# Shaping a minibinder for a Roseimicrobium STAS/SEC14 protein

Our target is a STAS/SEC14 domain-containing protein from Roseimicrobium. The site spans helices, a strand and loops near its C-terminal end, where hydrophobic and charged side chains mix.

Here is the target: MQCPALEHGELAFNATRAFYRPRGIISPCLLVDLLCYVLQDVRARGRKEVLLNLTGISGFDSPDAEFRRWAVKRWARAANGEMRVALVLNPEYICPERSGMVTAAQEGLHAHVTSDEHEALEWLDVWRSML

And here is our starting binder, 94 residues long: MARLRPLSRAEFKRRVREYLREFVAQLRVREVIFDLLKLMAQRRGRSTRGVLRALRNLHPDDVEVVIEVLEELRGEPGTAPVLDQVERLARRNQ

A model of the two together, with the target as the first chain:
């Protein structure tokens, strides 16, 4: 996967977490690869928390369950059980049955899915506070 | 901020039971705890932006209800670690 200098956006950091808010049209497979690269780069830079706000991305319909599981497996490997990933999606990509969260748990990805960036940031804050 | 109706104790308990029966065995402990904190915030009429406040100011009655339901579900996989974490949070806020 190519570096974050691709035209979709820049990876930003503060002292405790990374932020990635890509924009534009991207194929679903390329998005999966891009996020694997982002997770790996965030880990390499010593951050365990990342906000991924994908509300600015378009170019595909909501993926089916098989594609979602494949994507989660890829991201779980990239995060290596070491990261907390707050994912912000437009509501049409979020299943009412929490299936994305169940899949993440099954595949070993520590993630939260929401349509509200404030909730995502609060989830990261609460996670840090729980232990 | 969105306006939320507070939940009665009975309504809160019912929603906690429904949630835990569905998800306690399927989600990570930390995710279950986050969702329980959201329900506690909702019980008190707060938006999802009240979750940190709920964590920092756990209401003993809400904790009691959650523990009651977790005890009802003790045979379900995942219940024990959630109960342990809830009890740990309650002690921290004493």
């Amino acid at each position: 996967m190519q570096c974050p200098a691709l035209e979709h956006g820049e990876l930003a950091f503060n002292a405790t977490r990374a932020f990635y808010r890509p924009r534009g049209i991207i194929s679903p497979c390329l998005l999966v690869d891009l996020l694997c690269y982002v997770l790996q780069d965030v880990r390499a830079r010593g951050r365990k928390e990342v906000l991924l706000n994908l509300t600015g991305i378009s170019g595909f319909d909501s993926p089916d369950a098989e594609f979602r599981r494949w994507a989660v497996k890829r991201w779980a490997r990239a995060a290596n059980g070491e990261m907390r990933v707050a994912l912000v999606l437009n509501p049409e990509y979020i299943c009412p049955e929490r299936s994305g969260m169940v899949t993440a748990a099954q595949e070993g990805l520590h993630a939260h899915v929401t349509s509200d960036e404030h909730e995502a940031l609060e989830w990261l804050d609460v996670w840090r506070s729980m232990l | 901020m969105a306006r939320l109706r507070p939940l009665s104790r009975a309504e809160f308990k019912r929603r906690v039971r429904e949630y835990l029966r569905e998800f306690v065995a399927q989600l990570r402990v930390r995710e279950v705890i986050f969702d329980l904190l959201k329900l506690m915030a909702q019980r008190r009429g707060r938006s999802t932006r009240g979750v940190l406040r709920a964590l920092r100011n756990l209401h003993p009655d809400d904790v009691e209800v959650v523990i009651e339901v977790l005890e009802e579900l003790r045979g379900e996989p995942g219940t024990a670690p959630v109960l342990d974490q809830v009890e740990r949070l309650a002690r921290r806020n004493q």

Every structure and every effect on binding we discuss is computed, not measured. Each mutant builds on the best design so far, and all substitutions are in the binder.

## Histidine in place of Arg49

We begin in a binder loop, where Arg49 rests against target His118. With histidine here, the ranking is about the same. His49 keeps that contact and hydrogen-bonds to target Asp116, apparently to no net advantage, so arginine stays.

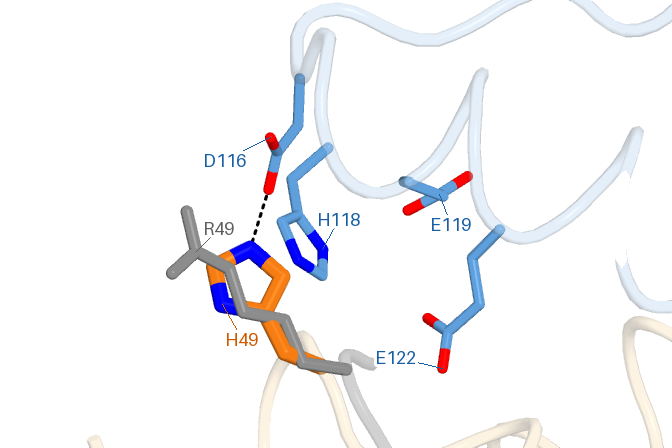
Histidine (orange) in place of Arg49 (gray), with target Asp116, His118, Glu119 and Glu122 in blue. These views use one predicted model apiece and draw its polar contacts as dashes; the description keeps to bonds found in a majority of the models.

## Histidine in place of Thr48

Next door, Thr48 grazes target Asp116, Glu119 and Glu122. Histidine leaves predicted affinity essentially unchanged. It only brushes target Glu122, probably too lightly to matter, and is not kept.

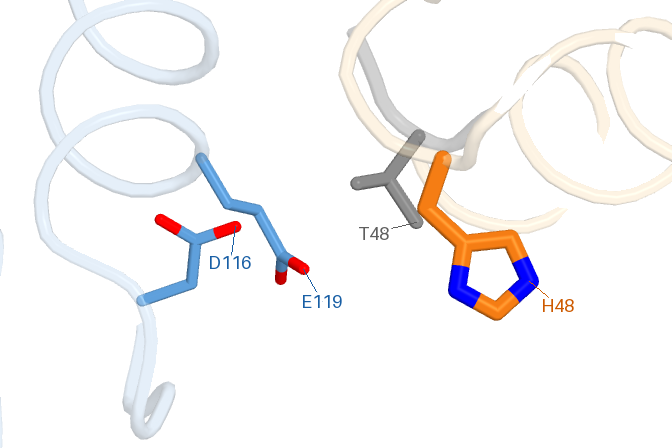
Histidine in place of Thr48, with target Asp116 and Glu119.

## Lysine in place of Phe23, methionine in place of Leu37

Phe23, in helix 1, lies against target Arg98, while Leu37, in helix 2, just reaches target Val126. This mutant ranks worse. Lys23 hydrogen-bonds to the backbone of target Glu97, and Met37 has no lasting partner. Arginine may prefer an aromatic neighbor to another positive charge, though either substitution could be responsible.

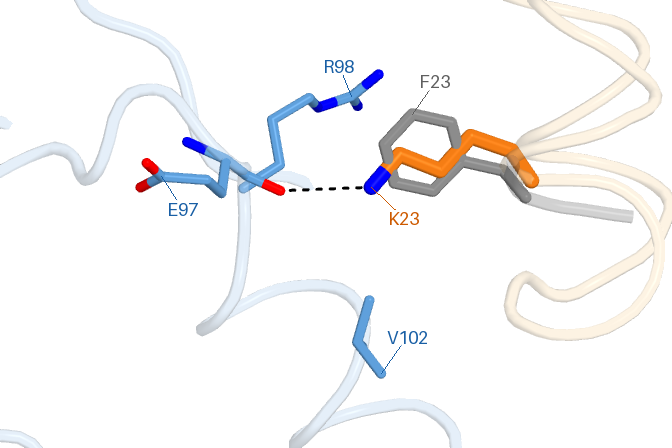
Lysine in place of Phe23, with target Glu97, Arg98 and Val102.

## Methionine in place of both Lys38 and Leu52

Lys38, in helix 2, forms a salt bridge with target Glu119. Leu52, in helix 3, touches target Glu122, Asp125 and Val126. The result is a predicted loss. Met52 preserves leucine's contacts, whereas Met38 meets the glutamate without a charge to offer. The missing bridge is a plausible cause, although binder Arg92 also loses its hydrogen bond to target Ser129.

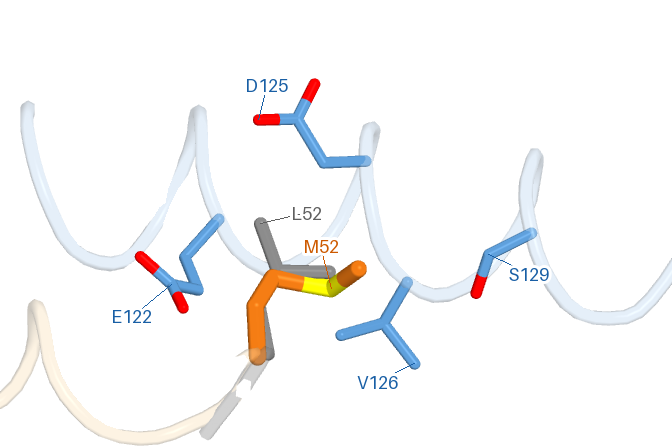
Methionine in place of Leu52, with target Glu122, Asp125, Val126 and Ser129.

## Methionine in place of Phe34

From helix 2, Phe34 nestles among target His112, Glu119, Trp123 and Val126. Methionine underperforms in silico. It retains target His112 and Glu119 but loses the others, suggesting that a slim, flexible chain cannot fill the space the ring does.

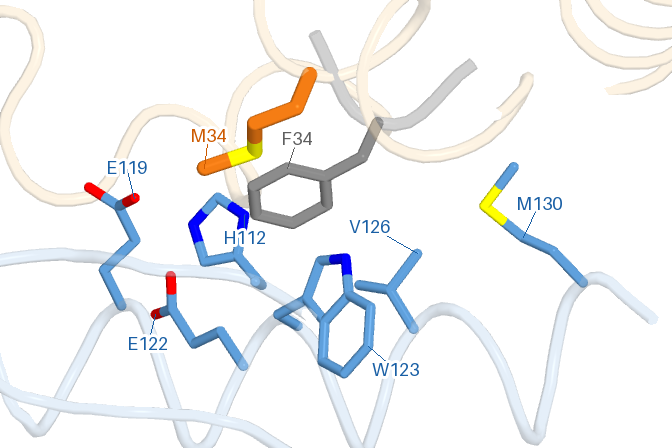
Methionine in place of Phe34, with target His112, Glu119, Trp123 and Val126.

## Arginine in place of Leu27, glutamine in place of Arg28

In the loop after helix 1, Leu27 covers target Met101 and Val102. Arg28 touches target Ala105 and Gly108 and hydrogen-bonds to target His110. Predicted affinity is lower for this mutant. Gln28 finds the backbone of target Leu109, but Arg27 sits close to target Arg98, which loses its salt bridge to binder Asp35. Repulsion between the arginines may contribute.

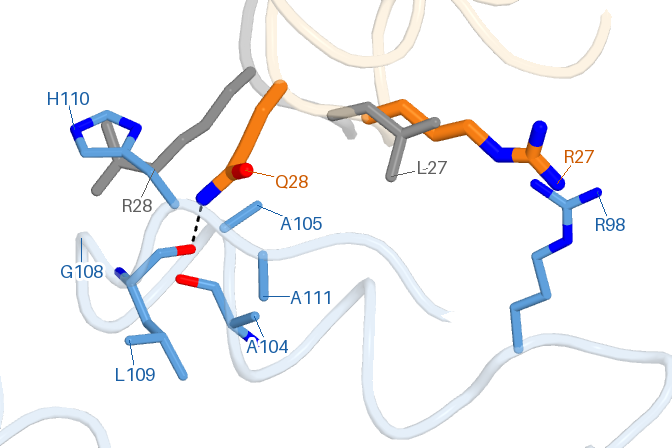
Arginine in place of Leu27 and glutamine in place of Arg28, with target Arg98, Ala105, Leu109 and His110.

## Lysine in place of Arg28, histidine in place of Thr48

We return to Arg28, bonded to target His110, and the lightly engaged Thr48. This pair ranks about level with the best design so far, which stands. Lys28 keeps only target Ala105, and His48 skims target His118. The arginine's hydrogen bond therefore looks dispensable.

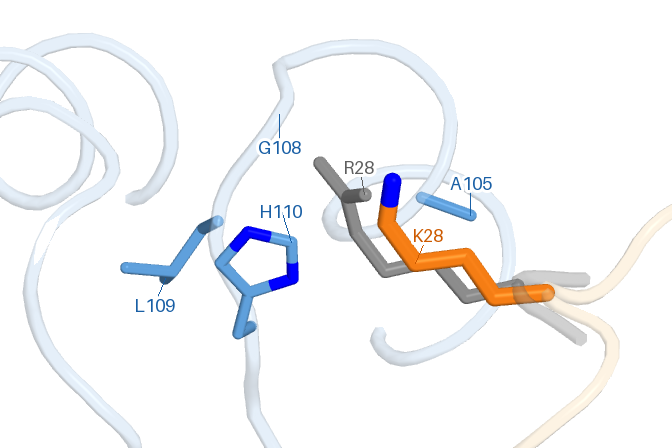
Lysine in place of Arg28, with target Ala105, Gly108 and His110.

## Threonine in place of Glu31

Glu31, in helix 2, pairs with target Arg98, touches target Met101, and hydrogen-bonds to target His112 and Trp123. Threonine brings a large predicted loss. Only glancing contacts remain, presumably because a short, neutral side chain has neither the reach nor the charge for this network.

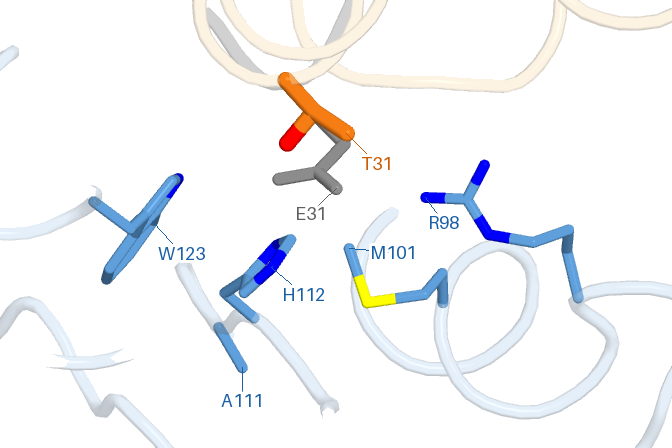
Threonine in place of Glu31, with target Arg98, Met101, His112 and Trp123.

## Tryptophan in place of Leu27, alanine in place of Asp35

Leu27 sits on target Met101 and Val102, and Asp35, in helix 2, forms a salt bridge with target Arg98. Together the substitutions rank worse. Trp27 trades target Val102 for Arg98, and Ala35 falls out of contact. Either the added bulk or the missing charge could explain it.

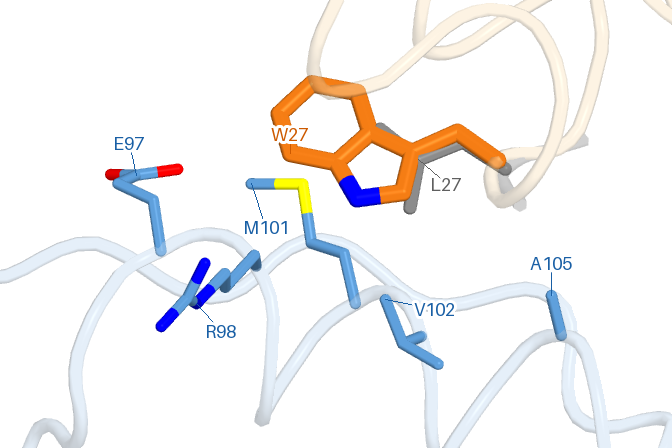
Tryptophan in place of Leu27, with target Arg98, Met101 and Val102.

## Glutamine in place of Glu22, isoleucine in place of Val51

Glu22, in helix 1, has no regular partner on the target. Val51, in helix 3, touches target Glu122 and gives it a backbone hydrogen bond. This mutant outperforms in silico and becomes the best design so far.

Both new residues make only faint contacts, Gln22 with target Pro96 and Glu97, and Ile51 with target Glu119, Glu122 and Val126. Elsewhere, binder Phe23 gains target Glu97, and binder Thr48 hydrogen-bonds to target Asp116. Removing a negative charge near target Glu97 may help, but we cannot separate the two substitutions.

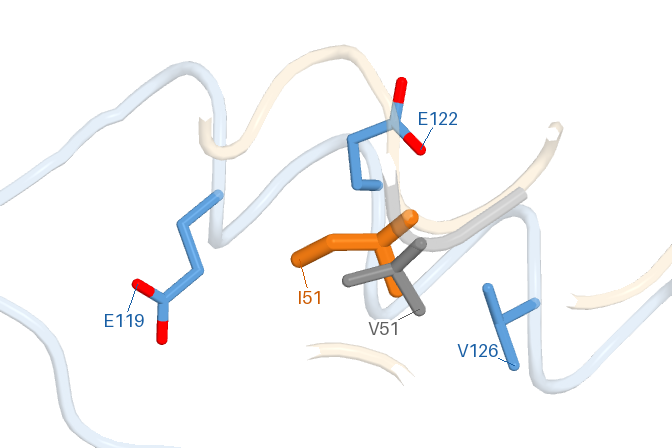
Isoleucine in place of Val51, with target Glu119, Glu122 and Val126.

## Valine in place of Phe23, isoleucine in place of Leu52

Phe23 now lies along target Glu97 and Arg98. Leu52 touches target Val126, and its backbone bonds to target Glu122. Here predicted affinity is lower. Val23 hardly reaches the arginine, while Ile52 touches more residues but loses the backbone bond. Either loss could matter.

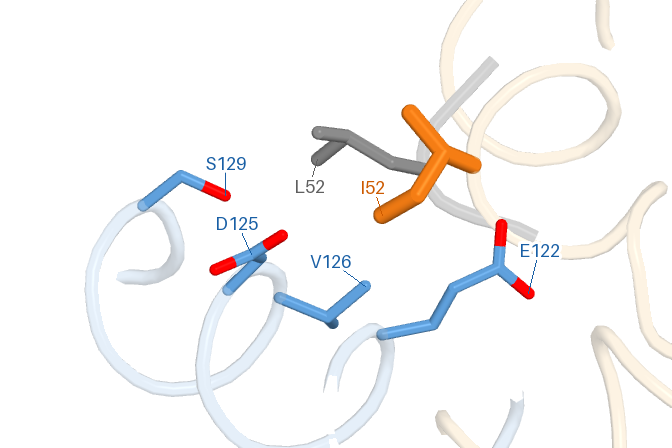
Isoleucine in place of Leu52, with target Glu122, Asp125 and Val126.

## Arginine in place of Glu31

This substitution reverses the charge facing target Arg98, His112 and Trp123. The mutant ranks far worse. Its placement on the target is too uncertain to interpret, but the outcome, like threonine's, suggests that this spot needs a carboxylate.

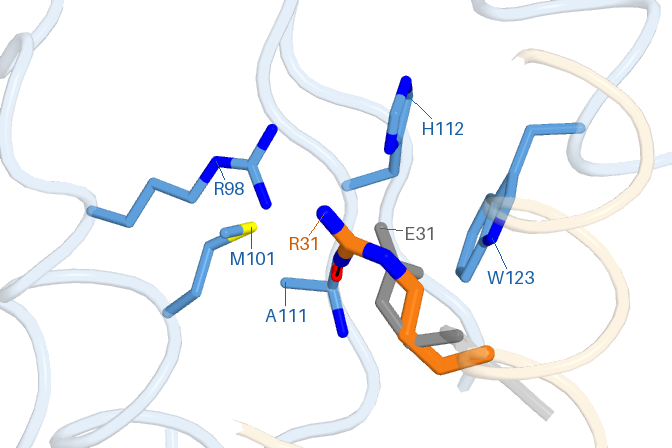
Arginine in place of Glu31, with target Arg98, His112 and Trp123.

## Asparagine in place of Gln85

Over in helix 5, Gln85 brushes target Met130. Shortening it to asparagine makes no appreciable predicted difference. The contact fades, so it probably contributes little, and glutamine stays.

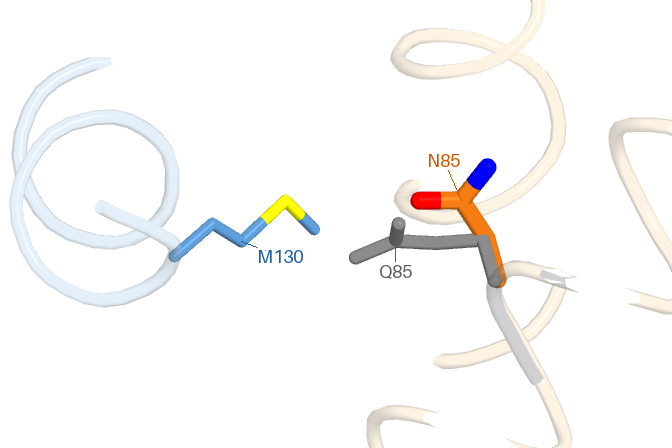
Asparagine in place of Gln85, with target Met130.

## Tyrosine in place of Leu27

Now Leu27, over target Met101 and Val102, changes alone. Predicted affinity is far lower. Tyrosine keeps both partners, so its own contacts do not explain this. Its bulk may shift nearby residues, since binder Phe23 loses target Glu97 and binder Asp35 loses its bridge to target Arg98.

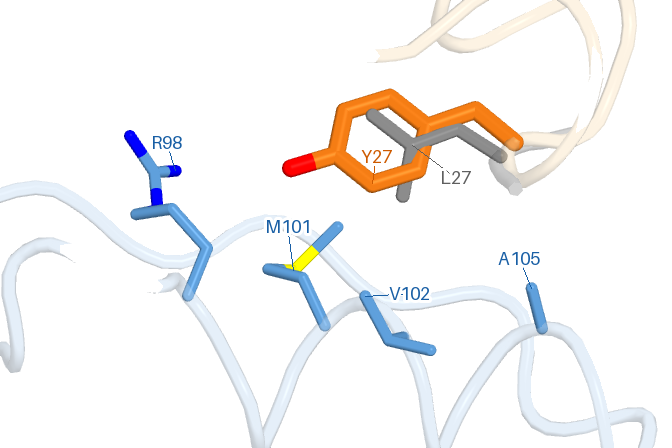
Tyrosine in place of Leu27, with target Arg98, Met101 and Val102.

## Glycine in place of Phe23, lysine in place of Thr48

Phe23 covers target Glu97 and Arg98, while Thr48 bonds to target Asp116 and touches target Glu119. We see a large predicted loss. Lys48 forms a salt bridge with the aspartate, but Gly23 offers no contact, and binder Leu27 leaves its hydrophobic partners. Losing the ring may loosen this whole region.

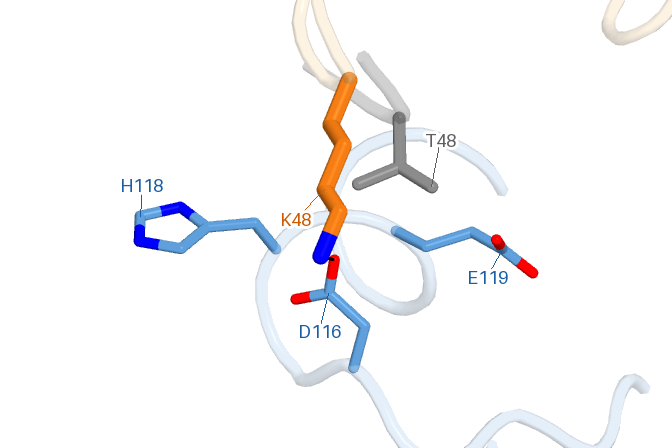
Lysine in place of Thr48, with target Asp116, His118 and Glu119.

## Proline in place of Arg28

At this stage, Arg28 leans on target His110 and hydrogen-bonds to it. Proline gives a predicted gain and is carried forward. Pro28 settles against target Ala105, and binder Thr48 adds packing against target Asp116. Proline restricts the backbone, so it may hold the loop in a shape that suits the site.

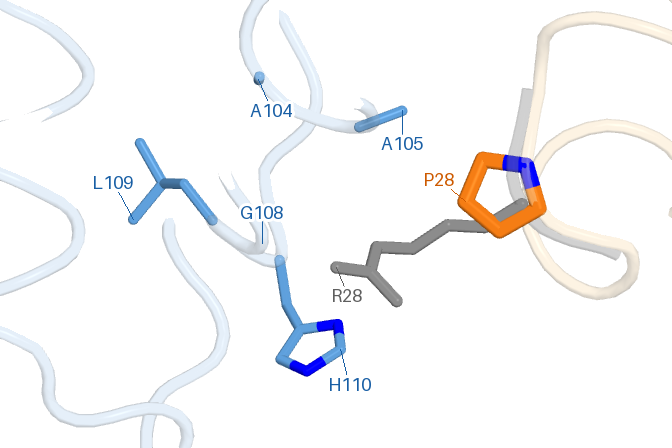
Proline in place of Arg28, with target Ala105, Gly108 and His110.

## Tyrosine in place of Phe23, isoleucine in place of Phe34

Phe23 meets target Glu97 and Arg98, and Phe34 meets target His112, Glu119, Trp123 and Val126. This mutant underperforms in silico by a wide margin. Tyr23 keeps the arginine and bonds to the backbone of target Glu97, but Ile34 retains only target His112, and binder Glu31 loses its salt bridge. The earlier methionine result points toward position 34, without clearing the tyrosine.

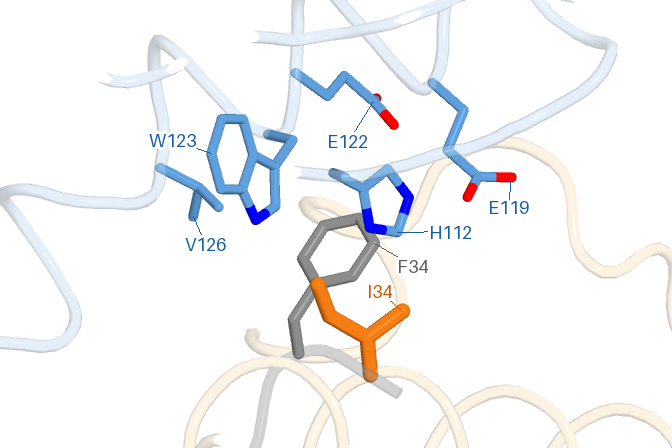
Isoleucine in place of Phe34, with target His112, Glu119, Trp123 and Val126.

## What this target wants

The best design overall has glutamine in place of Glu22, proline in place of Arg28 and isoleucine in place of Val51. It ranks far better than the start, and its interface is confidently predicted.

Here is its sequence: MARLRPLSRAEFKRRVREYLRQFVAQLPVREVIFDLLKLMAQRRGRSTRGILRALRNLHPDDVEVVIEVLEELRGEPGTAPVLDQVERLARRNQ

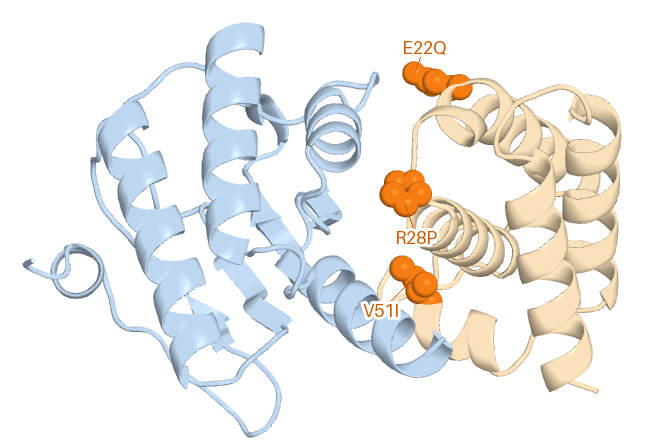
The final complex, with the target pale blue, the binder pale orange and the substituted side chains as orange spheres.

The predictions favor an interface built around binder helix 2. They favor glutamate at 31 for target Arg98, His112 and Trp123, and phenylalanine at 34 against target Trp123 and Val126. Binder Asp35 and Lys38 appear to add useful charge pairing with target Arg98 and Glu119, respectively.

Around that core, the preferred binder has phenylalanine at 23 over target Arg98, leucine at 27 on target Met101 and Val102, and proline at 28. The backbone at binder positions 51 and 52 hydrogen-bonds to target Glu122 in the final model, and Gln22 and Ile51 are supported only as a pair.

As for what to avoid, the predictions disfavor threonine or a positive charge at 31, large rings or arginine at 27, and nonaromatic residues at 34 and probably 23. In these models, a new hydrogen bond or salt bridge at the edge does not make up for disturbing those positions.